# Nanobody edits against bacterial ammonia monooxygenase

The target is ammonia monooxygenase from bacteria.

Target sequence: MARFIKCEEHGWKGVYLFQCPGCGCAHYVNTIKGEMGNPCWQFNGDVDNPTVSPSILVRYPTAEKMNICHSFVRNGKIEFLPDCTHELAGKIVELENW

Starting nanobody, numbered sequentially along its chain: EVQLVESGGGLVQPGGSLTLSCAASGFRLRFYYTAWYRQAPGKKRELVAGIDIFRKTDYMDSVKGRFTISRDNAKNSVYLQMNSLRAEDTAVYYCATIGPYNGGNPLVWGQGTLVTVSS

Folding the sequences together gives this model.
């Protein structure tokens, strides 16, 4: 089953979603320059065993603090860097299927 | 347009119950962490309860066992069932989502709904 799915909201053509086990949110990966602004990732096209480059850095505020989810996605696994503010910081886990 | 609308607040006596609703339009809640926050006059806004895309829930200590958060993907809504209400639960309650920010999607907040618990 697929780990990345296409997001067609807002008329996007090259935006994918994956389930992040670290922060409990879906993350968007934009693969077409200009579609979601300037961040654009290289994607191997394999929705079952995705690899994207470079790393994905997500910063988001909550009422308590600024949170960080920082990762590499390689061959269907997500590697969380130590600067993540969630429980999986520094760990490598399989991405969930949709 | 992207919007969250809270409803269900009101005046209730201590020990009473209320159900708050948060309806989303313009986006699908199933893809987001959604939380209820509250703010009493003169206090900082605090996280009350949250639910992630896997339906894993978390609660602040003072509401555990009394409050239940849930999500109905078909109705694109999140709910907060509040039981055994106390005077300290008096606050404006806000629904908020945390979305993916790879490209700058903001935190979405509702307008708030007032809950007053008094004799």
């Amino acid at each position: 089953m697929a780990r990345f799915i296409k997001c067609e909201e807002h008329g996007w053509k090259g935006v994918y979603l994956f389930q992040c086990p670290g922060c409990g949110c879906a993350h968007y990966v934009n693969t077409i320059k200009g579609e979601m602004g300037n961040p654009c990732w290289q994607f191997n096209g394999d929705v079952d065993n995705p690899t994207v480059s470079p790393s994905i850095l997500v910063r988001y505020p909550t009422a308590e603090k600024m949170n960080i989810c920082h990762s590499f996605v390689r061959n269907g696994k997500i590697e969380f860097l130590p600067d993540c503010t969630h429980e999986l910081a520094g760990k490598i886990v399989e991405l969930e299927n949709w | 347009e992207v919007q969250l609308v809270e409803s269900g607040g009101g005046l209730v006596q201590p020990g009473g119950s209320l159900t708050l609703s948060c309806a989303a339009s313009g986006f699908r809640l199933r893809f987001y962490y959604t939380a209820w926050y509250r703010q009493a006059p003169g206090k900082k806004r605090e996280l009350v309860a949250g639910i992630d895309i896997f339906r894993k829930t978390d609660y602040m200590d003072s509401v555990k066992g009394r409050f239940t958060i849930s999500r109905d993907n078909a109705k694109n809504s999140v709910y907060l069932q509040m039981n055994s209400l106390r005077a300290e639960d008096t606050a404006v309650y806000y629904c908020a989502t945390i979305g993916p920010y790879n490209g700058g999607n903001p935190l979405v907040w509702g307008q708030g709904t007032l809950v007053t618990v008094s004799s």

All complexes here are modelled, and the binding outcomes drawn from them are predictions, not measurements.

## CDR2 and its neighbouring loops

What happens when the binder's Phe54, in CDR2, is changed to His?

Predicted binding is weaker. Phe54 rests against the target's Gln19, Pro21 and Glu96, whereas the His variant cannot be placed reliably on the target. A smaller, more polar ring may be a poor partner for proline and the carbon stretches of the other two side chains. The starting sequence remains the working design.

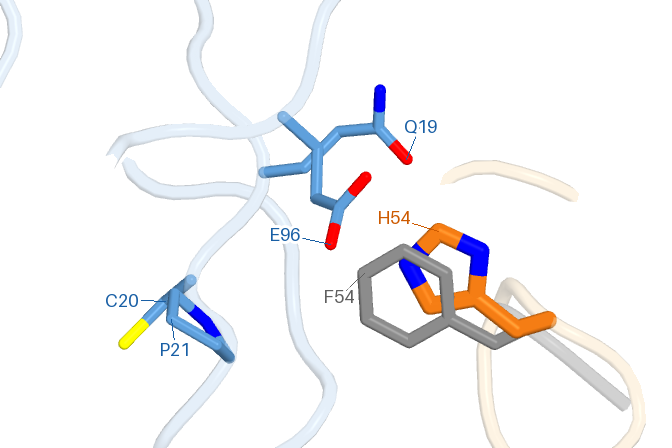
Phe54 to His, laid onto the earlier pose, with the old side chain gray, the new one orange and target Gln19, Cys20, Pro21 and Glu96 blue. These views use one predicted model apiece and draw its polar contacts as dashes; some don't hold up in repeat predictions, and the text doesn't count them.

How does Phe54 to Leu fare?

It ranks lower than the working design and yields no dependable pose. Leucine is hydrophobic but has no flat ring, so the two substitutions together suggest that the target's Gln19, Pro21 and Glu96 prefer a broad, nonpolar aromatic face. Phe54 stays.

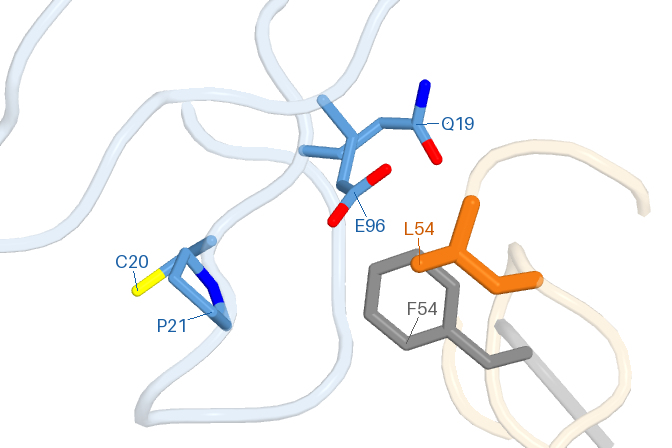
Phe54 to Leu, with target Gln19, Cys20, Pro21 and Glu96.

What comes of pairing Arg28 to Ala in CDR1 with Pro100 to Arg in CDR3?

The pair is a predicted loss and is dropped. In the working design, binder Arg28 forms a salt bridge with target Glu9, and Pro100 lies against target Ala26, His27 and Tyr28. The variant's placement is uncertain. Removing the charge pair or crowding that target strand with arginine could each hurt, and this step cannot separate them.

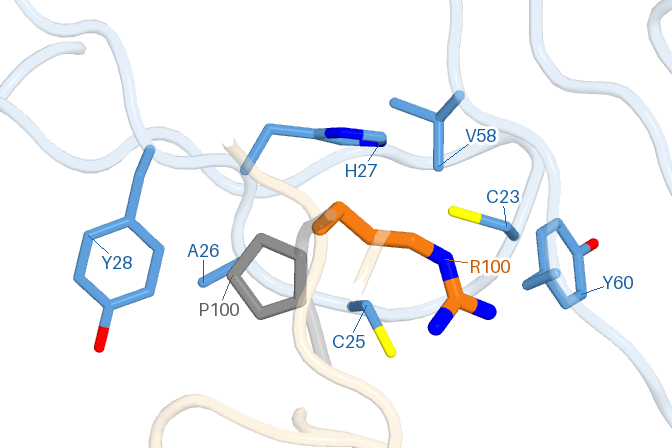
Pro100 to Arg, with target residues including Ala26, His27 and Tyr28.

## CDR1 and CDR3

What does Tyr33 to Lys do in CDR1?

It brings a large predicted gain and enters the working design. Tyrosine only grazes target Gly24 and Cys25, and lysine is similarly marginal there and at Cys23, so local contacts explain little. The pose shifts, however: framework Tyr37 gains packing and a hydrogen bond with target Glu64, while binder Asn102 meets target Met36 and loses its hydrogen bond to the Tyr28 backbone. A slender, flexible side chain may let the nanobody settle more favorably.

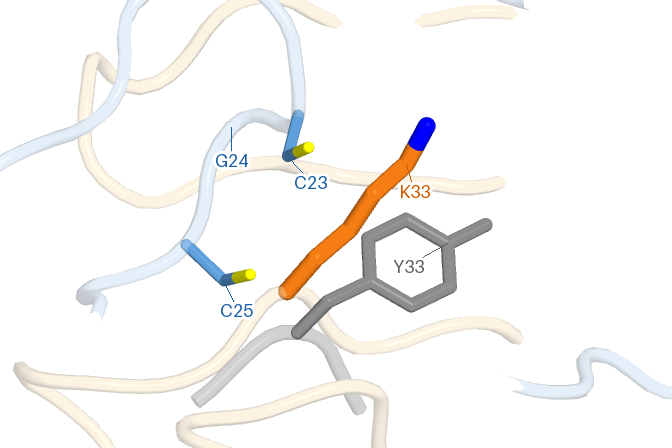
Tyr33 to Lys, with target Cys23, Gly24 and Cys25.

How does the design respond to Gly104 to Tyr in CDR3?

It ranks about the same, and the edit is not kept. Neither residue holds a consistent contact with the target, which may explain why so much added bulk matters so little.

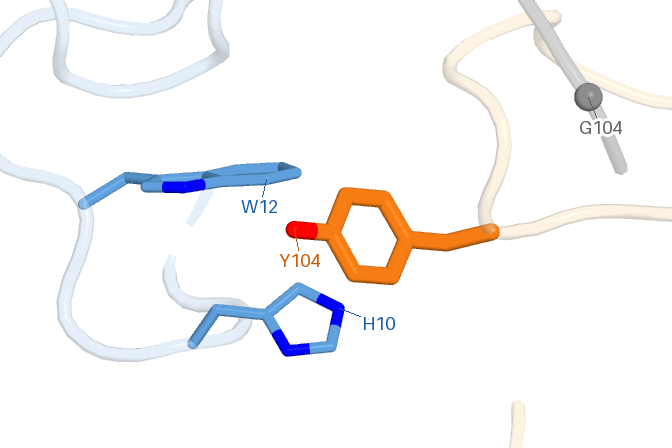
Gly104 to Tyr, with the old binder laid onto the new pose and target His10 and Trp12 shown.

## Around target Gly24 and Ala26

What is the effect of Ile53 to Met in CDR2?

The variant is a poorer predicted binder, so Ile53 stays. Both residues contact target Gln19, Gly24 and Cys25 and form a backbone hydrogen bond with Gly24. Methionine also reaches target Ala26 and Trp98, but binder Phe31 loses target Ile5, and Pro100 trades target Leu17 and Ala26 for Val58 and Tyr60. The longer side chain may unsettle the neighbouring loops.

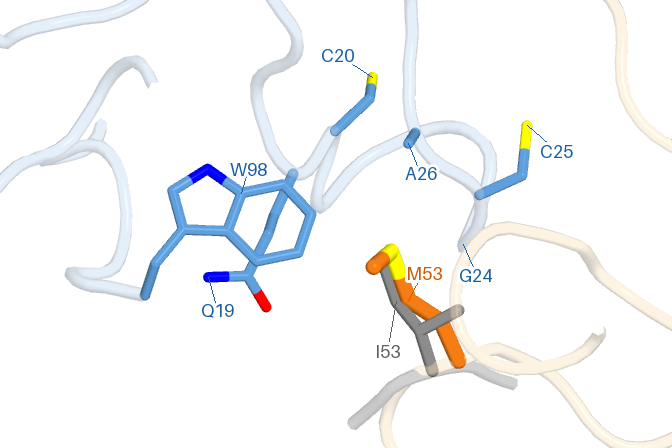
Ile53 to Met, with target Gln19, Cys20, Gly24, Cys25, Ala26 and Trp98.

Where does Phe31 to Met, in CDR1, rank?

It ranks lower and is set aside. Phe31 nestles among target Ile5, Leu17, Ala26 and Trp98, with a hydrogen bond between its backbone and that of Ala26. Methionine retains only Trp98, and in the shifted pose binder Tyr37 loses target Ala63 and Glu64. This hydrophobic patch seems better filled by a rigid ring than by a flexible chain.

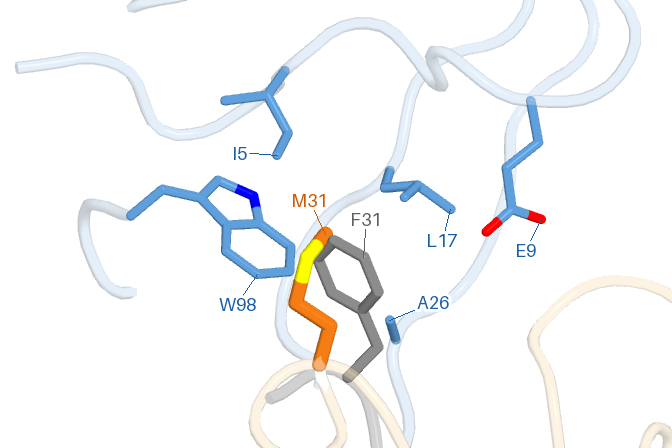
Phe31 to Met, with target Ile5, Glu9, Leu17, Ala26 and Trp98.

What follows from Lys33 to Asn in CDR1?

Predicted binding is far weaker, and Lys33 is retained. Lysine merely brushes target Cys23, Gly24 and Cys25, yet with asparagine no trustworthy pose emerges. Simply removing the original tyrosine ring therefore seems insufficient. Lysine's length or positive charge may matter, though the contacts do not show how.

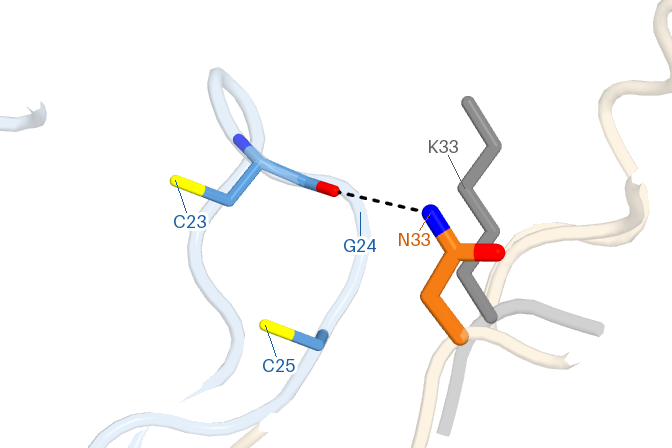
Lys33 to Asn, with target Cys23, Gly24 and Cys25.

## Along the target strand from Gly24 to Tyr28

How do Arg30 to Asp in CDR1 and Asn102 to Val in CDR3 perform together?

They are predicted to be damaging, and neither is kept. Arg30 leans on target Trp98, while aspartate finds no lasting partner. Asn102 contacts target Tyr28 and Met36, while valine meets Trp12 instead. Binder Phe31 and Pro100 also lose some packing. The charge reversal, the loss of the polar amide or both could be responsible.

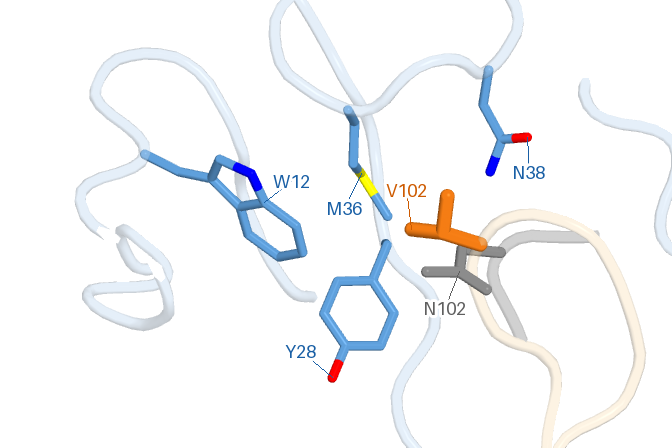
Asn102 to Val, with target Trp12, Tyr28, Met36 and Asn38.

What about Gly99 to Tyr in CDR3?

This step is a predicted loss, so glycine stays. Gly99 skims target Cys25 and Ala26, whereas tyrosine packs against target Tyr28. The pose moves, giving binder Tyr32 contacts with that same target residue but separating Tyr37 from target Ala63 and Glu64. Making room for the ring appears to cost the framework its contacts there.

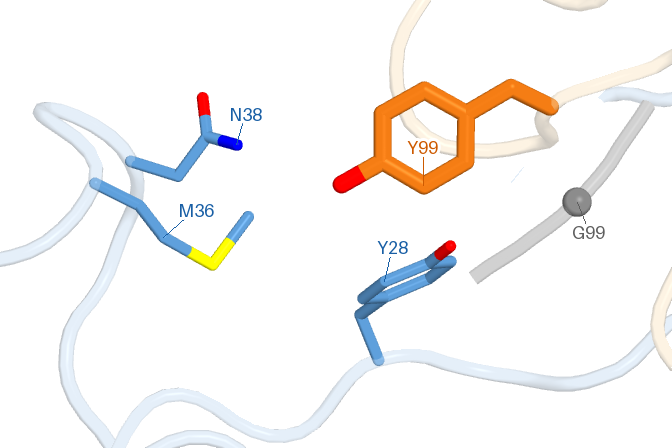
Gly99 to Tyr, with the old binder laid onto the new pose and target Tyr28, Met36 and Asn38 shown.

How does Ile53 to Ala, in CDR2, compare with the working design?

It ranks far lower and is discarded. No reliable pose is found, but a lone methyl group probably cannot replace isoleucine's packing against target Gln19, Gly24 and Cys25. Since methionine also ranks below isoleucine, the site seems sensitive to shape as well as hydrophobic volume.

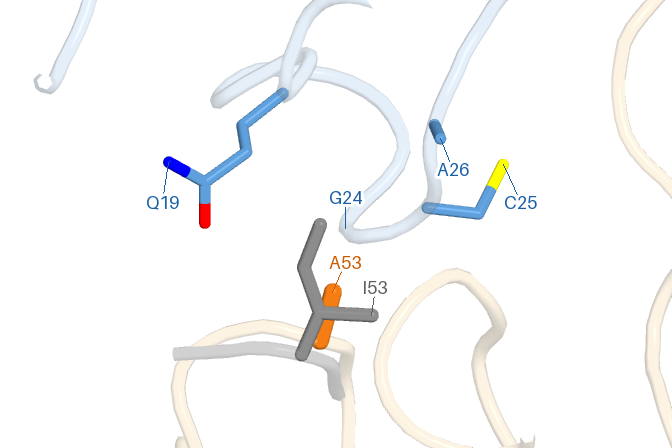
Ile53 to Ala, laid onto the earlier pose, with target Gln19, Gly24, Cys25 and Ala26.

What results from Pro100 to Ser in CDR3?

Predicted binding is weaker, and proline remains. Pro100 sits against target Leu17, Ala26 and Tyr28. Serine instead hydrogen bonds to the backbones of Ala26 and Tyr28 and touches His27 and Val58. The nanobody shifts, bringing framework Leu47 onto target Pro61, Thr62 and Ala63, while Phe31 loses target Leu17 and Ala26, including its backbone bond. The new contacts apparently do not repay the loss of that nonpolar fit.

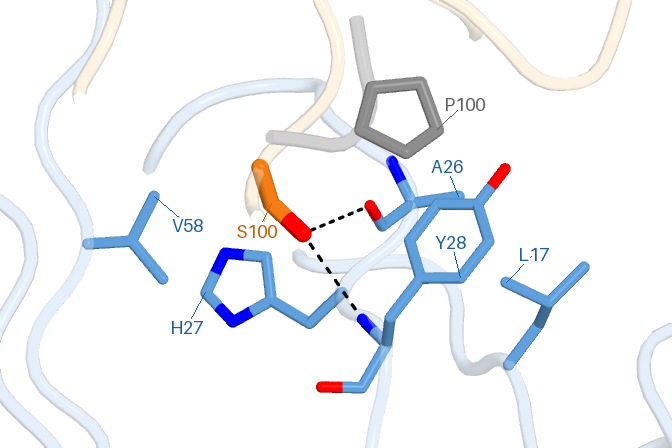
Pro100 to Ser, with target Leu17, Ala26, His27, Tyr28 and Val58.

## The flanks of the binding loops

What happens with Arg55 to Gly in CDR2 alongside Gly104 to Tyr in CDR3?

The pair is predicted to be tolerated, ranking about level with the working design, and is not adopted. Neither position engages the target steadily before or after. Binder Phe31 loses its contact with target Ile5, at no evident net cost.

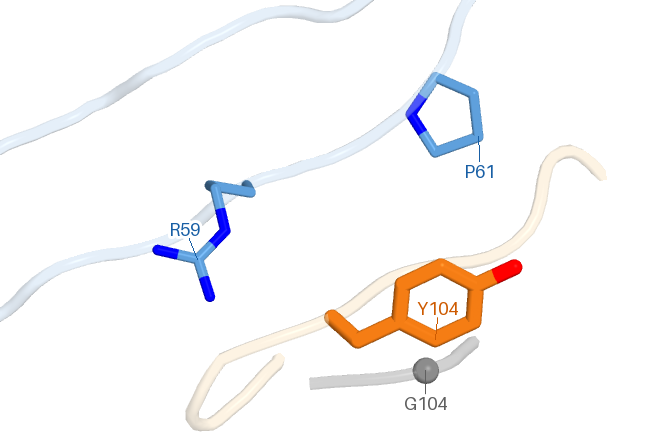
Gly104 to Tyr, with the old binder laid onto the new pose and target Arg59 and Pro61 shown.

How do Ile98 to Met and Leu107 to Val, near opposite ends of CDR3, fare?

They make a far poorer predicted binder and are dropped. Binder Ile98 contacts target Tyr60 and Thr62, and Leu107 also meets Thr62. Methionine only grazes target Cys25 and Thr62, and the shorter valine holds no steady contact. As the pose shifts, binder Tyr37 loses target Ala63 and its hydrogen bond to Glu64. The original pair may brace this target region, but neither edit can be singled out.

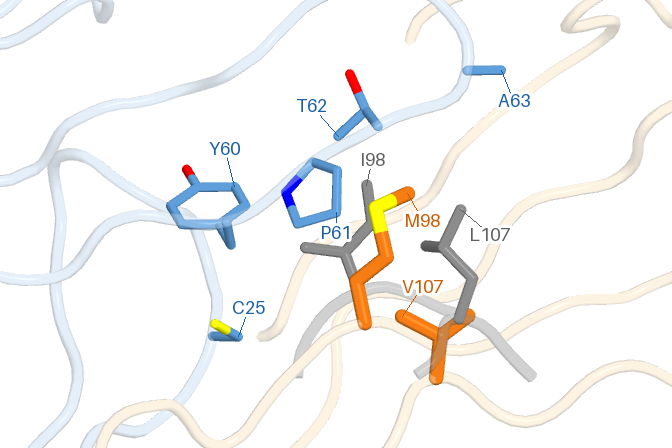
Ile98 to Met and Leu107 to Val, with target Cys25, Tyr60, Pro61, Thr62 and Ala63.

What does Asp52 to His do in CDR2?

It causes a large predicted loss, so Asp52 stays. Both side chains lie against target Gly24, leaving the size of the effect unexplained locally. Elsewhere, binder Phe31, Pro100 and Asn102 lose target Ile5, Leu17 and Met36, respectively. Aspartate's small size or negative charge may help keep the loops arranged.

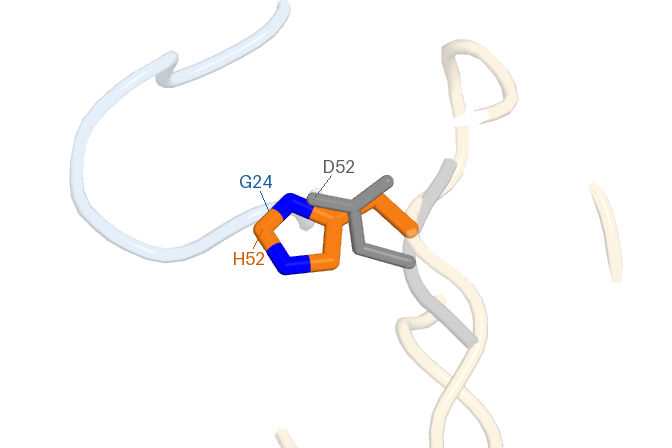
Asp52 to His, with target Gly24.

What comes of combining Gly104 to Tyr with Pro106 to Ile in CDR3?

Predicted binding is stronger, and both edits join the working design. Neither original residue contacts the target steadily, nor does Ile106, and Tyr104 just brushes target Tyr28 and Asn38. Nearby, the backbones of binder Tyr101 and Asn102 gain hydrogen bonds to target Tyr28, and Asn102 bonds to target His10 while leaving Met36. Replacing proline may free the loop to make these bonds. Tyr104 alone is neutral, but Ile106 is untested alone, so the gain could require both.

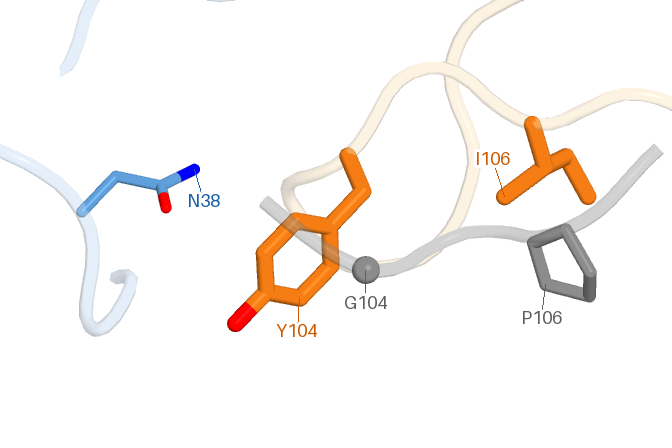
Pro106 to Ile and Gly104 to Tyr, with target Asn38.

How does Thr34 to Ser, in CDR1, affect the design?

The edit is predicted to be advantageous and is carried forward. Neither residue has a stable target contact, but neighbouring Lys33 now hydrogen bonds to the backbone of target Cys23 and packs against Gly24. Removing a methyl group may act indirectly, letting the lysine sit closer.

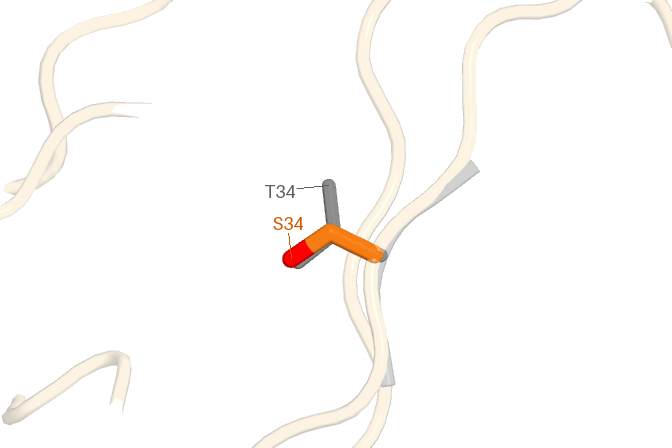
Thr34 to Ser, with no target residue near enough to draw.

## The whole interface

The best design overall carries Tyr33 to Lys, Thr34 to Ser, Gly104 to Tyr and Pro106 to Ile. It ranks far higher than the start, and its interface is predicted with confidence.

Final sequence: EVQLVESGGGLVQPGGSLTLSCAASGFRLRFYKSAWYRQAPGKKRELVAGIDIFRKTDYMDSVKGRFTISRDNAKNSVYLQMNSLRAEDTAVYYCATIGPYNGYNILVWGQGTLVTVSS

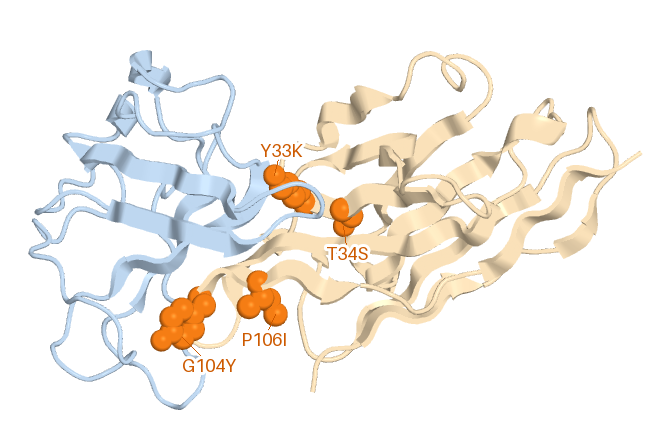
The final complex, with the target pale blue, the binder pale orange and side chains that differ from the start as orange spheres.

The predictions favor closely fitting hydrophobic side chains around the target strand from Gly24 to Tyr28. These are an aromatic Phe31 against target Ile5, Leu17 and Trp98, a branched Ile53 over target Gly24 and Cys25, an aromatic Phe54 beside target Pro21, and a compact Pro100 against target Ala26 and Tyr28. Phe31 and Ile53 also bond to the strand's backbone. On the target stretch from Tyr60 to Glu64, the favored arrangement has aliphatic Ile98 and Leu107, with framework Tyr37 hydrogen bonding to Glu64.

Among the binder's polar positions, the predictions favor a long, positive Lys33 beside a small Ser34, aspartate at position 52, and a CDR3 carrying Tyr104 with Ile106, in which other loop residues hydrogen bond to target His10 and Tyr28. They disfavor replacing either interface phenylalanine, shrinking or lengthening Ile53, putting a ring at position 52 or 99, and gaining local contacts at the expense of those made by Phe31, Tyr37 and Pro100.